# Editing a minibinder against a halobacterial HEAT repeat protein

The surface this binder covers lies toward the amino terminus of a HEAT repeat-containing protein from Halobacteria, where the start of the chain meets neighbouring helices and loops. The 87-residue minibinder faces it mainly with beta strands.

Target sequence: MSSRTPTEYVEKATDSSASEADRKEAIHALKTANECDELAAIVRNHDIEAQFRKEALEAMGTSQCDGTLQLLVDEEVLDSDMQSRAVEILDSMQQ

Starting binder sequence: NNFESKDTTIDIKDGWIKIVYISEKYIITLNLEINKDDNGKEQARLLIVFKGEIWFVEDIGEELAKMTDDERVETMLEVLKEFIEEQ

In silico complex, binder last:
Amino acid sequence: MSSRTPTEYVEKATDSSASEADRKEAIHALKTANECDELAAIVRNHDIEAQFRKEALEAMGTSQCDGTLQLLVDEEVLDSDMQSRAVEILDSMQQ
Amino acid sequence: NNFESKDTTIDIKDGWIKIVYISEKYIITLNLEINKDDNGKEQARLLIVFKGEIWFVEDIGEELAKMTDDERVETMLEVLKEFIEEQ
Repeated sequence: MSSRTPTEYVEKATDSSASEADRKEAIHALKTANECDELAAIVRNHDIEAQFRKEALEAMGTSQCDGTLQLLVDEEVLDSDMQSRAVEILDSMQQ
Repeated sequence: NNFESKDTTIDIKDGWIKIVYISEKYIITLNLEINKDDNGKEQARLLIVFKGEIWFVEDIGEELAKMTDDERVETMLEVLKEFIEEQ
């Protein structure tokens, strides 16, 4: 059994030389580890391709990350499409 | 019973089981996520968080996906015991 830090997973998710599958798997690992702040950092990072920012945003749609997602929505720093999706995810969790 | 600590918490919610183990020597968290893949097949991922590092438990996901929550907790406690023994 080997280990990685949350930072290493964020680095993998942002590595443009890594395969799409590897980058998405890194995001899913952060989800499973409940690393909500790291997921939010990916969502905010406009140097990362939109598909991976969207993947990280969807990964925040867990009860463990609802508070972090609410803060992200309240900051209003996302582009309009991402902001709208974040609000949808947050609304679906509050039902 | 492979566990002697009274400081173990177990939380089961919405496709997640979280076990937090606290002793004088160790603070160890186990996260089990149960979800469905793109084909609707249930899948499970188990990891351990210890000393700021994330450890994936390989090759057990299919079994965990087929279990009840009680069986999952028992399996997770066995994994925890083995992890402690390796430290």

All structures and binding effects described here are computed predictions, and none has been measured. Every edit is to the binder, and each mutant is compared with the parent sequence, meaning the best design up to that point.

## 1. Binder position 33

Glu33 rests against target Lys31, forms a salt bridge with it and hydrogen-bonds to target Thr32. What does glycine in place of Glu33 do?

Prediction: The mutant ranks worse, with no reliable bound model. Glycine has no side chain, so it presumably forfeits both the charge pairing and the hydrogen bond.

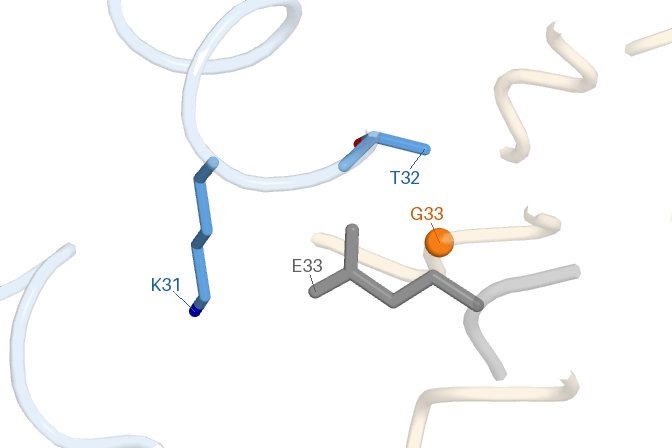
Glycine in place of Glu33 near target Lys31 and Thr32, with old side chains gray, new ones orange and target residues blue in all close-ups. Dashes in these pictures mark polar contacts in a single prediction; some don't hold up in repeat predictions, and the text doesn't count them.

## 2. Binder position 33

How does aspartate in place of Glu33 fare opposite target Lys31 and Thr32?

Prediction: Predicted binding is essentially unchanged, and the parent sequence stays. Aspartate keeps the salt bridge and hydrogen bond but leans on target Thr32 instead of Lys31. Binder Trp16 gains contact with target Asn34, and binder Leu47 with target Ala29. The shorter acid appears adequate in this background.

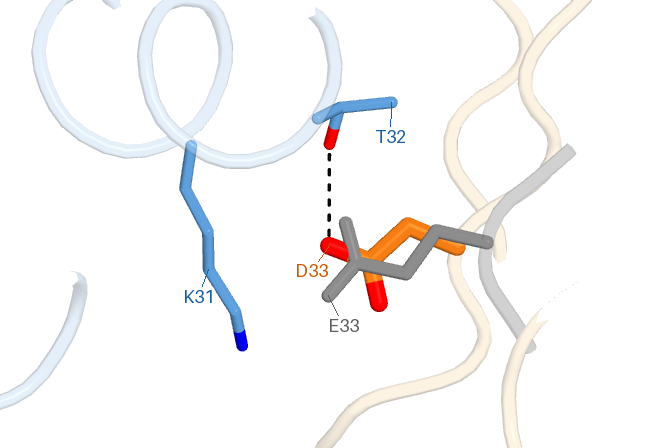
Aspartate in place of Glu33, beside target Lys31 and Thr32.

## 3. Binder position 31

Asn31 hydrogen-bonds to the backbone of target Thr32. What follows from histidine in place of Asn31?

Prediction: It scores below the parent sequence, and its placement on the target is uncertain. Histidine can donate a hydrogen bond, but its ring may not reproduce the amide's geometry.

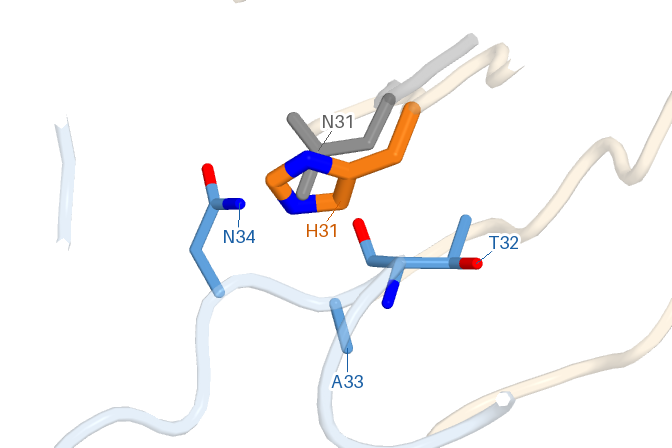
Histidine in place of Asn31, with target Thr32, Ala33 and Asn34.

## 4. Binder position 33

What happens with arginine in place of Glu33, the salt-bridge partner of target Lys31?

Prediction: Predicted binding is greatly reduced, and no dependable complex emerges. Reversing the charge probably turns attraction to the lysine into repulsion.

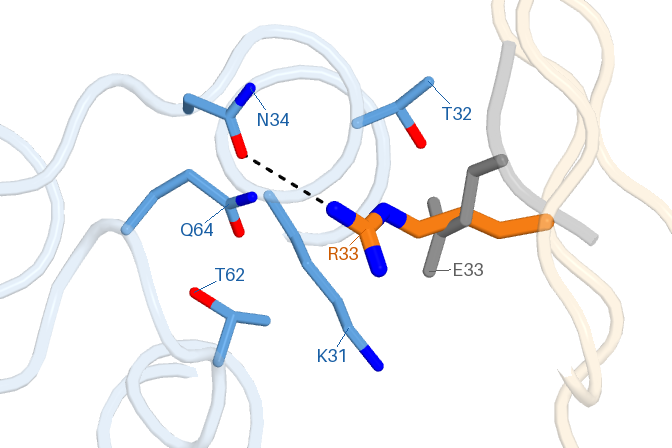
Arginine in place of Glu33, with target Lys31, Thr32 and nearby loop residues.

## 5. Binder position 31

How does serine in place of Asn31, which bonds to the target's Thr32 backbone, compare?

Prediction: This mutant is predicted to bind worse and has no clear bound position. Serine is polar but may be too short to reach that backbone.

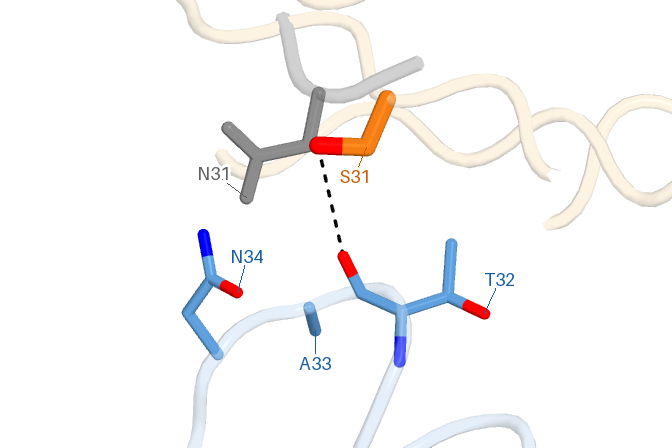
Serine in place of Asn31, near target Thr32, Ala33 and Asn34.

## 6. Binder position 47

Leu47 sits against target Thr32 and Ala33. What is the effect of phenylalanine in place of Leu47?

Prediction: The mutant ranks far worse. Its contacts cannot be trusted, but a rigid aromatic ring plausibly needs more room than the target helix leaves.

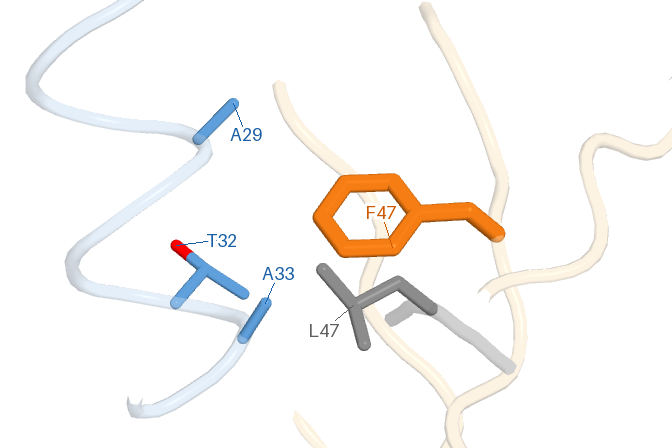
Phenylalanine in place of Leu47, facing target Ala29, Thr32 and Ala33.

## 7. Binder position 33

What about lysine in place of Glu33, which touches target Lys31 and Thr32?

Prediction: The edit is predicted to weaken binding sharply, leaving the complex unresolved. Like arginine, lysine does more harm than glycine, which suggests repulsion from target Lys31 on top of a lost salt bridge.

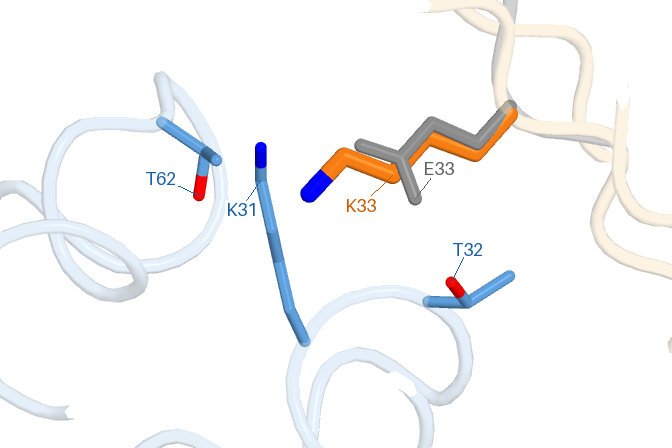
Lysine in place of Glu33, overlaid on the earlier design's pose beside target Lys31, Thr32 and Thr62.

## 8. Binder position 16

Trp16 lies across target Lys31 and Thr32. How does glutamine in place of Trp16 rank?

Prediction: It ranks worse, without a convincing bound arrangement. A flexible, polar amide probably cannot replace the broad packing face of the indole ring.

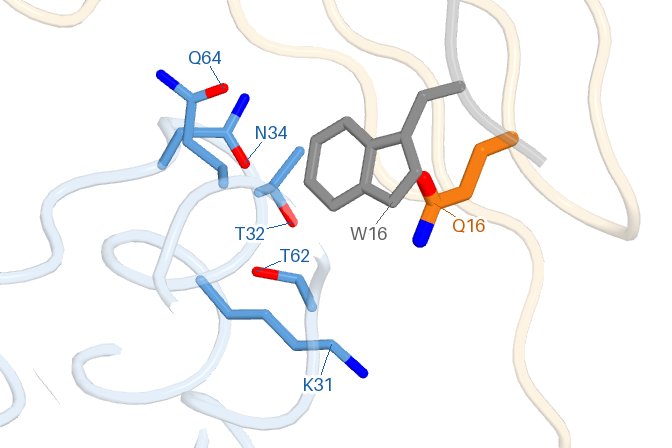
Glutamine in place of Trp16, among target Lys31, Thr32, Asn34, Thr62 and Gln64.

## 9. Binder positions 31 and 55

Asn31 bonds to the target's Thr32 backbone, while Trp55 covers target Met1, Ser2 and Ser3. What comes of leucine in place of Asn31 with glutamine in place of Trp55?

Prediction: The pair scores far below the parent sequence and cannot be placed reliably. Leucine's side chain cannot hydrogen-bond, and glutamine gives up aromatic surface. Either or both could be responsible.

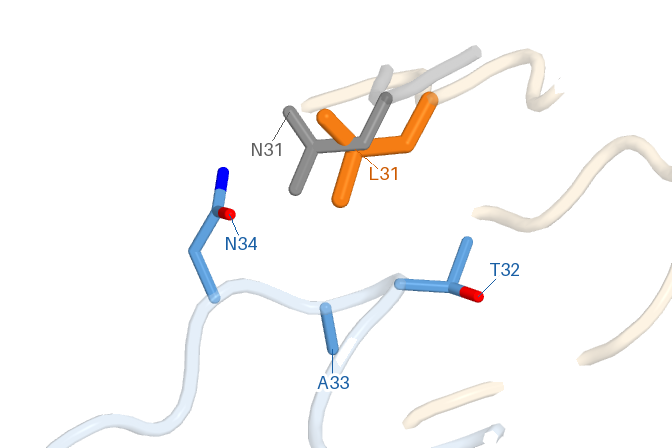
Leucine in place of Asn31, beside target Thr32, Ala33 and Asn34.

## 10. Binder position 45

Arg45 forms a salt bridge with target Glu25, lies against target His28, and hydrogen-bonds to that histidine's backbone and to target Thr32. What does proline in place of Arg45 do?

Prediction: Predicted binding is much reduced, with no trustworthy bound structure. Proline cannot supply those polar interactions and may also distort the binder's fourth strand.

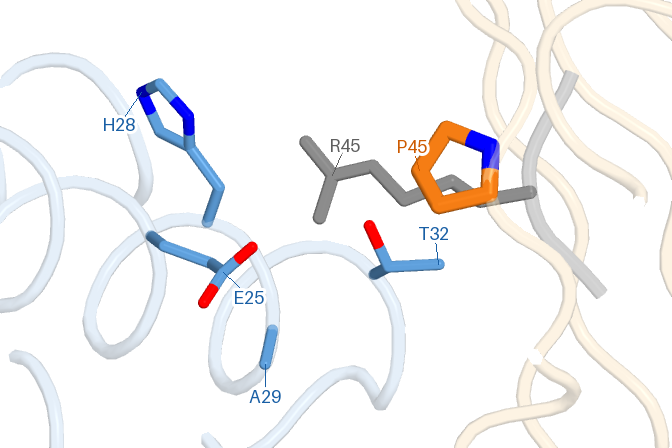
Proline in place of Arg45, opposite target Glu25, His28, Ala29 and Thr32.

## 11. Binder position 35

Asn35, on the third strand, has no consistent contact with the target. What happens with tyrosine in place of Asn35?

Prediction: The mutant ranks better and becomes the parent sequence. Tyrosine makes no lasting contact either, although binder Leu47 now reaches target Ala29. The contacts do not clearly explain the gain; tyrosine's preference for beta strands might contribute.

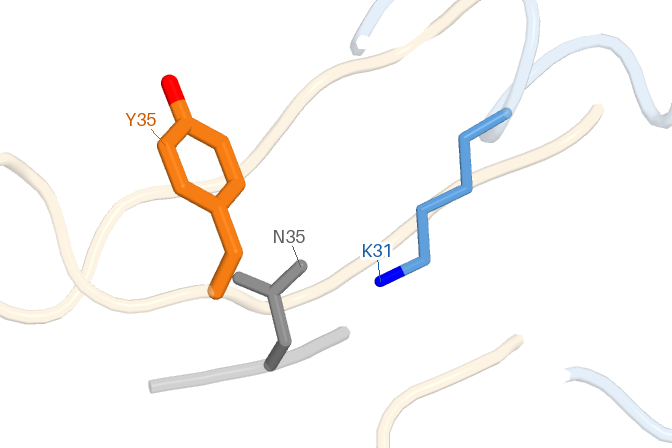
Tyrosine in place of Asn35, shown with target Lys31.

## 12. Binder positions 29 and 55

Thr29 has no regular target partner, and Trp55 covers target Met1 through Ser3. How do arginine in place of Thr29 and tyrosine in place of Trp55 fare together?

Prediction: Predicted binding is improved, and both edits are carried forward. Binder Arg29 finds no stable contact, while Tyr55 keeps an aromatic ring against target Met1 and Ser3. These contacts offer no obvious explanation, and neither edit can be credited alone.

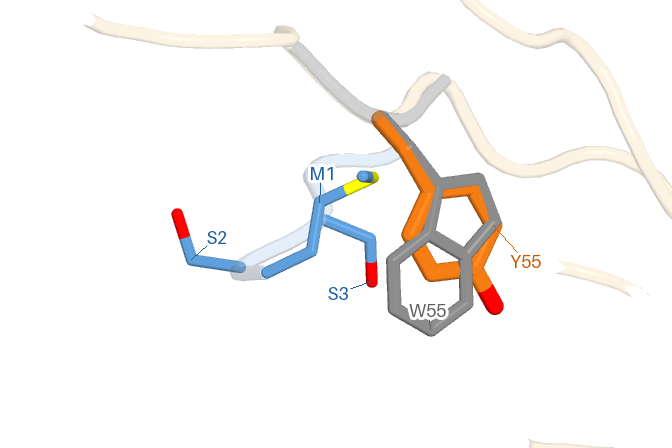
Tyrosine in place of Trp55, alongside target Met1, Ser2 and Ser3.

## 13. Binder positions 13 and 33

Lys13 makes no persistent target contact, whereas Glu33 engages target Lys31 and Thr32. What results from serine in place of Lys13 with valine in place of Glu33?

Prediction: This mutant is predicted to bind far worse, and its position is poorly defined. Losing the acid is the likely cause, given the earlier mutants, though serine's share is unknown.

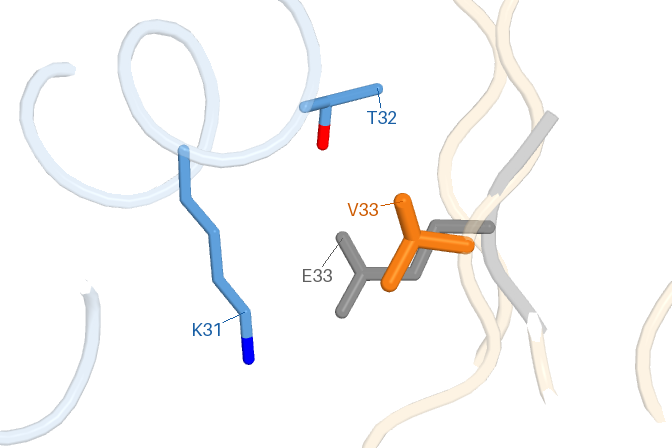
Valine in place of Glu33, near target Lys31 and Thr32.

## 14. Binder positions 49 and 54

Val49 only grazes target Ala33. Ile54 nestles among target Pro6, Tyr9 and Ala33, and its backbone hydrogen-bonds to that of target Arg4. What about leucine in place of Val49 with glutamate in place of Ile54?

Prediction: The combination ranks far worse and yields no credible complex. Burying a charge in a largely nonpolar patch is probably costly, and leucine may add crowding.

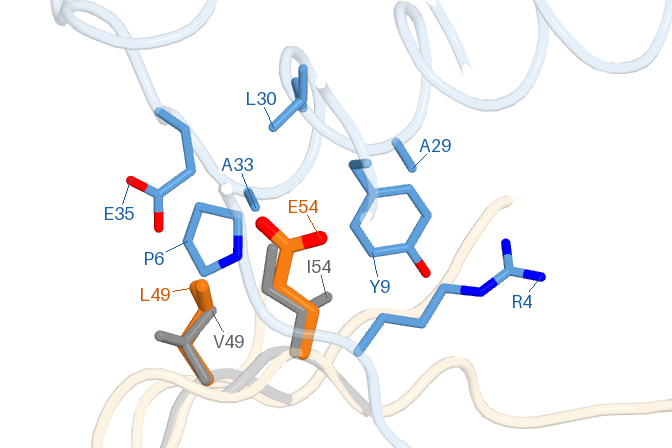
Leucine in place of Val49 and glutamate in place of Ile54, overlaid on the earlier design's pose near target Pro6, Tyr9, Ala33 and Glu35.

## 15. Binder position 33

The parent sequence now carries Arg29, Tyr35 and Tyr55, with Glu33 still engaging target Lys31 and Thr32. How does aspartate in place of Glu33 fare here?

Prediction: It scores far below the parent sequence. As in mutant 2, aspartate keeps the salt bridge and hydrogen bond and shifts its packing to target Thr32, so the contacts do not explain the difference. An edit that is neutral in one background need not be neutral in another.

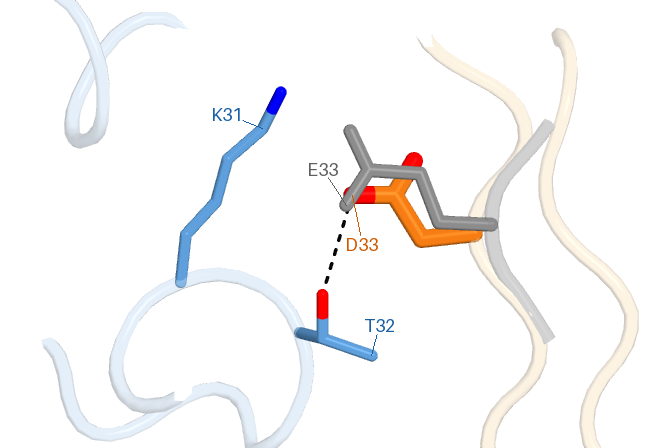
Aspartate in place of Glu33, with target Lys31 and Thr32.

## 16. Binder position 18

Lys18, on the second strand, hydrogen-bonds to target Asn34. What is the effect of isoleucine in place of Lys18?

Prediction: The edit is predicted to strengthen binding greatly and joins the parent sequence. Isoleucine trades the hydrogen bond for packing against target Gln64. Binder Arg29 now bonds to the target's Ala33 backbone, and binder Phe56 gains contact with target Ala29 and Thr32. Meanwhile, binder Arg45 loses its bond to target Thr32, and binder Leu47 and Val57 lose touch with target Ala29 and Met1, respectively. A branched, nonpolar side chain may suit the strand and let the sheet settle more favorably.

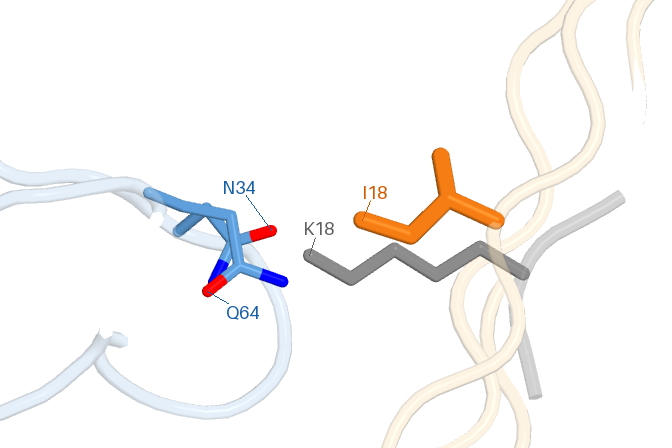
Isoleucine in place of Lys18, near target Asn34 and Gln64.

## 17. Binder positions 54 and 56

Ile54 contacts target Arg4, Pro6, Tyr9 and Ala33, while Phe56 rests on target Tyr9, Ala29 and Thr32. What follows from glutamate in place of Ile54 with isoleucine in place of Phe56?

Prediction: Predicted binding is sharply reduced. Glutamate keeps the old contacts but presses against the similarly charged target Glu35. Isoleucine gains a backbone bond to target Ser2 but packs only against target Tyr9. Binder Arg45 regains its bond to target Thr32, while binder Trp16 and Tyr55 lose target Gln64 and Ser2, respectively. Charge repulsion and thinner packing may both contribute.

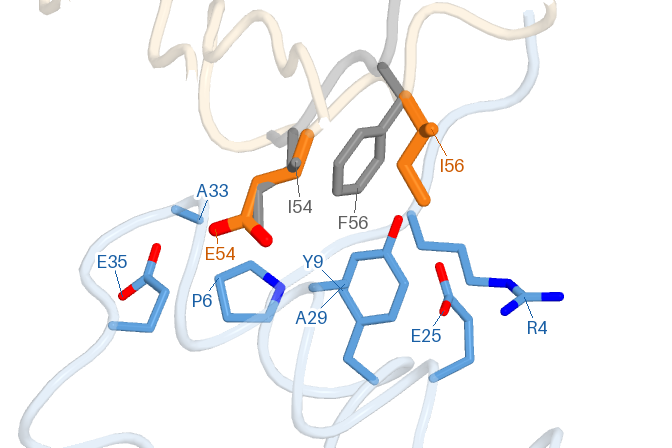
Glutamate in place of Ile54 and isoleucine in place of Phe56, with target Pro6, Tyr9, Ala29, Ala33 and Glu35.

## 18. Binder positions 13 and 54

Lys13 now brushes target Ser63, and Ile54 still meets target Arg4, Pro6, Tyr9 and Ala33. How does histidine in place of Lys13 with tyrosine in place of Ile54 rank?

Prediction: It ranks worse, so neither edit is kept. Histidine hydrogen-bonds to target Ser63, and tyrosine retains the old contacts while adding a hydrogen bond to target Glu35. The contacts do not account for the decline, although the new bonds may fail to repay the cost of displacing water.

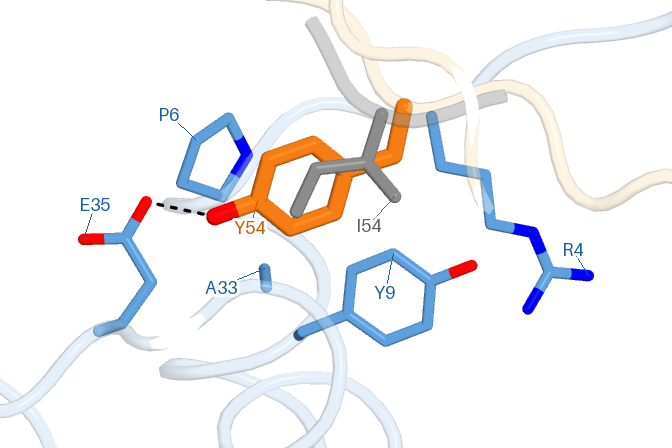
Tyrosine in place of Ile54, among target Arg4, Pro6, Tyr9, Ala33 and Glu35.

## The resulting design

Mutant 16 is the best overall and is predicted to bind far better than the start, with a confidently modelled interface. It carries isoleucine in place of Lys18, arginine in place of Thr29, tyrosine in place of Asn35 and tyrosine in place of Trp55. In this complex, binder Tyr35 rests against target His28.

Final binder sequence: NNFESKDTTIDIKDGWIIIVYISEKYIIRLNLEIYKDDNGKEQARLLIVFKGEIYFVEDIGEELAKMTDDERVETMLEVLKEFIEEQ

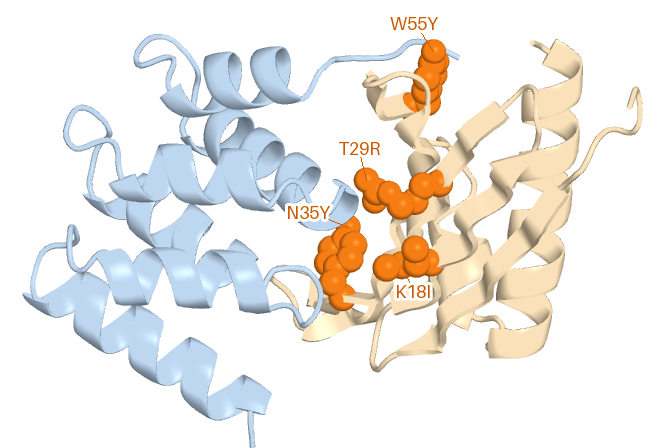
The whole final complex, with the target pale blue, the binder pale orange and side chains that differ from the start as orange spheres.

## What this target wants from a binder

Along the target helix from Glu25 to Ala33, the predictions favor closely matched polar groups: binder Glu33 opposite target Lys31, binder Asn31 at the target's Thr32 backbone, and binder Arg45 beside target Glu25 and His28. Around these, they favor a broad aromatic ring at binder position 16 and a moderately sized leucine at 47.

Toward the target's amino terminus, the favored binder has nonpolar Ile54 and Phe56 against target Tyr9, with an aromatic residue at 55 over the start of the target chain. Isoleucine at binder position 18, facing target Gln64, brings the largest predicted gain. Binder Tyr35 and the Arg29 and Tyr55 pair also help, for less certain reasons.

The predictions argue against removing or reversing the charge at binder position 33, where even aspartate is unreliable. They also disfavor histidine or serine at 31, glutamine at 16, proline at 45 and phenylalanine at 47. Glutamate and tyrosine at 54 look unfavorable too, though each appears only alongside another edit.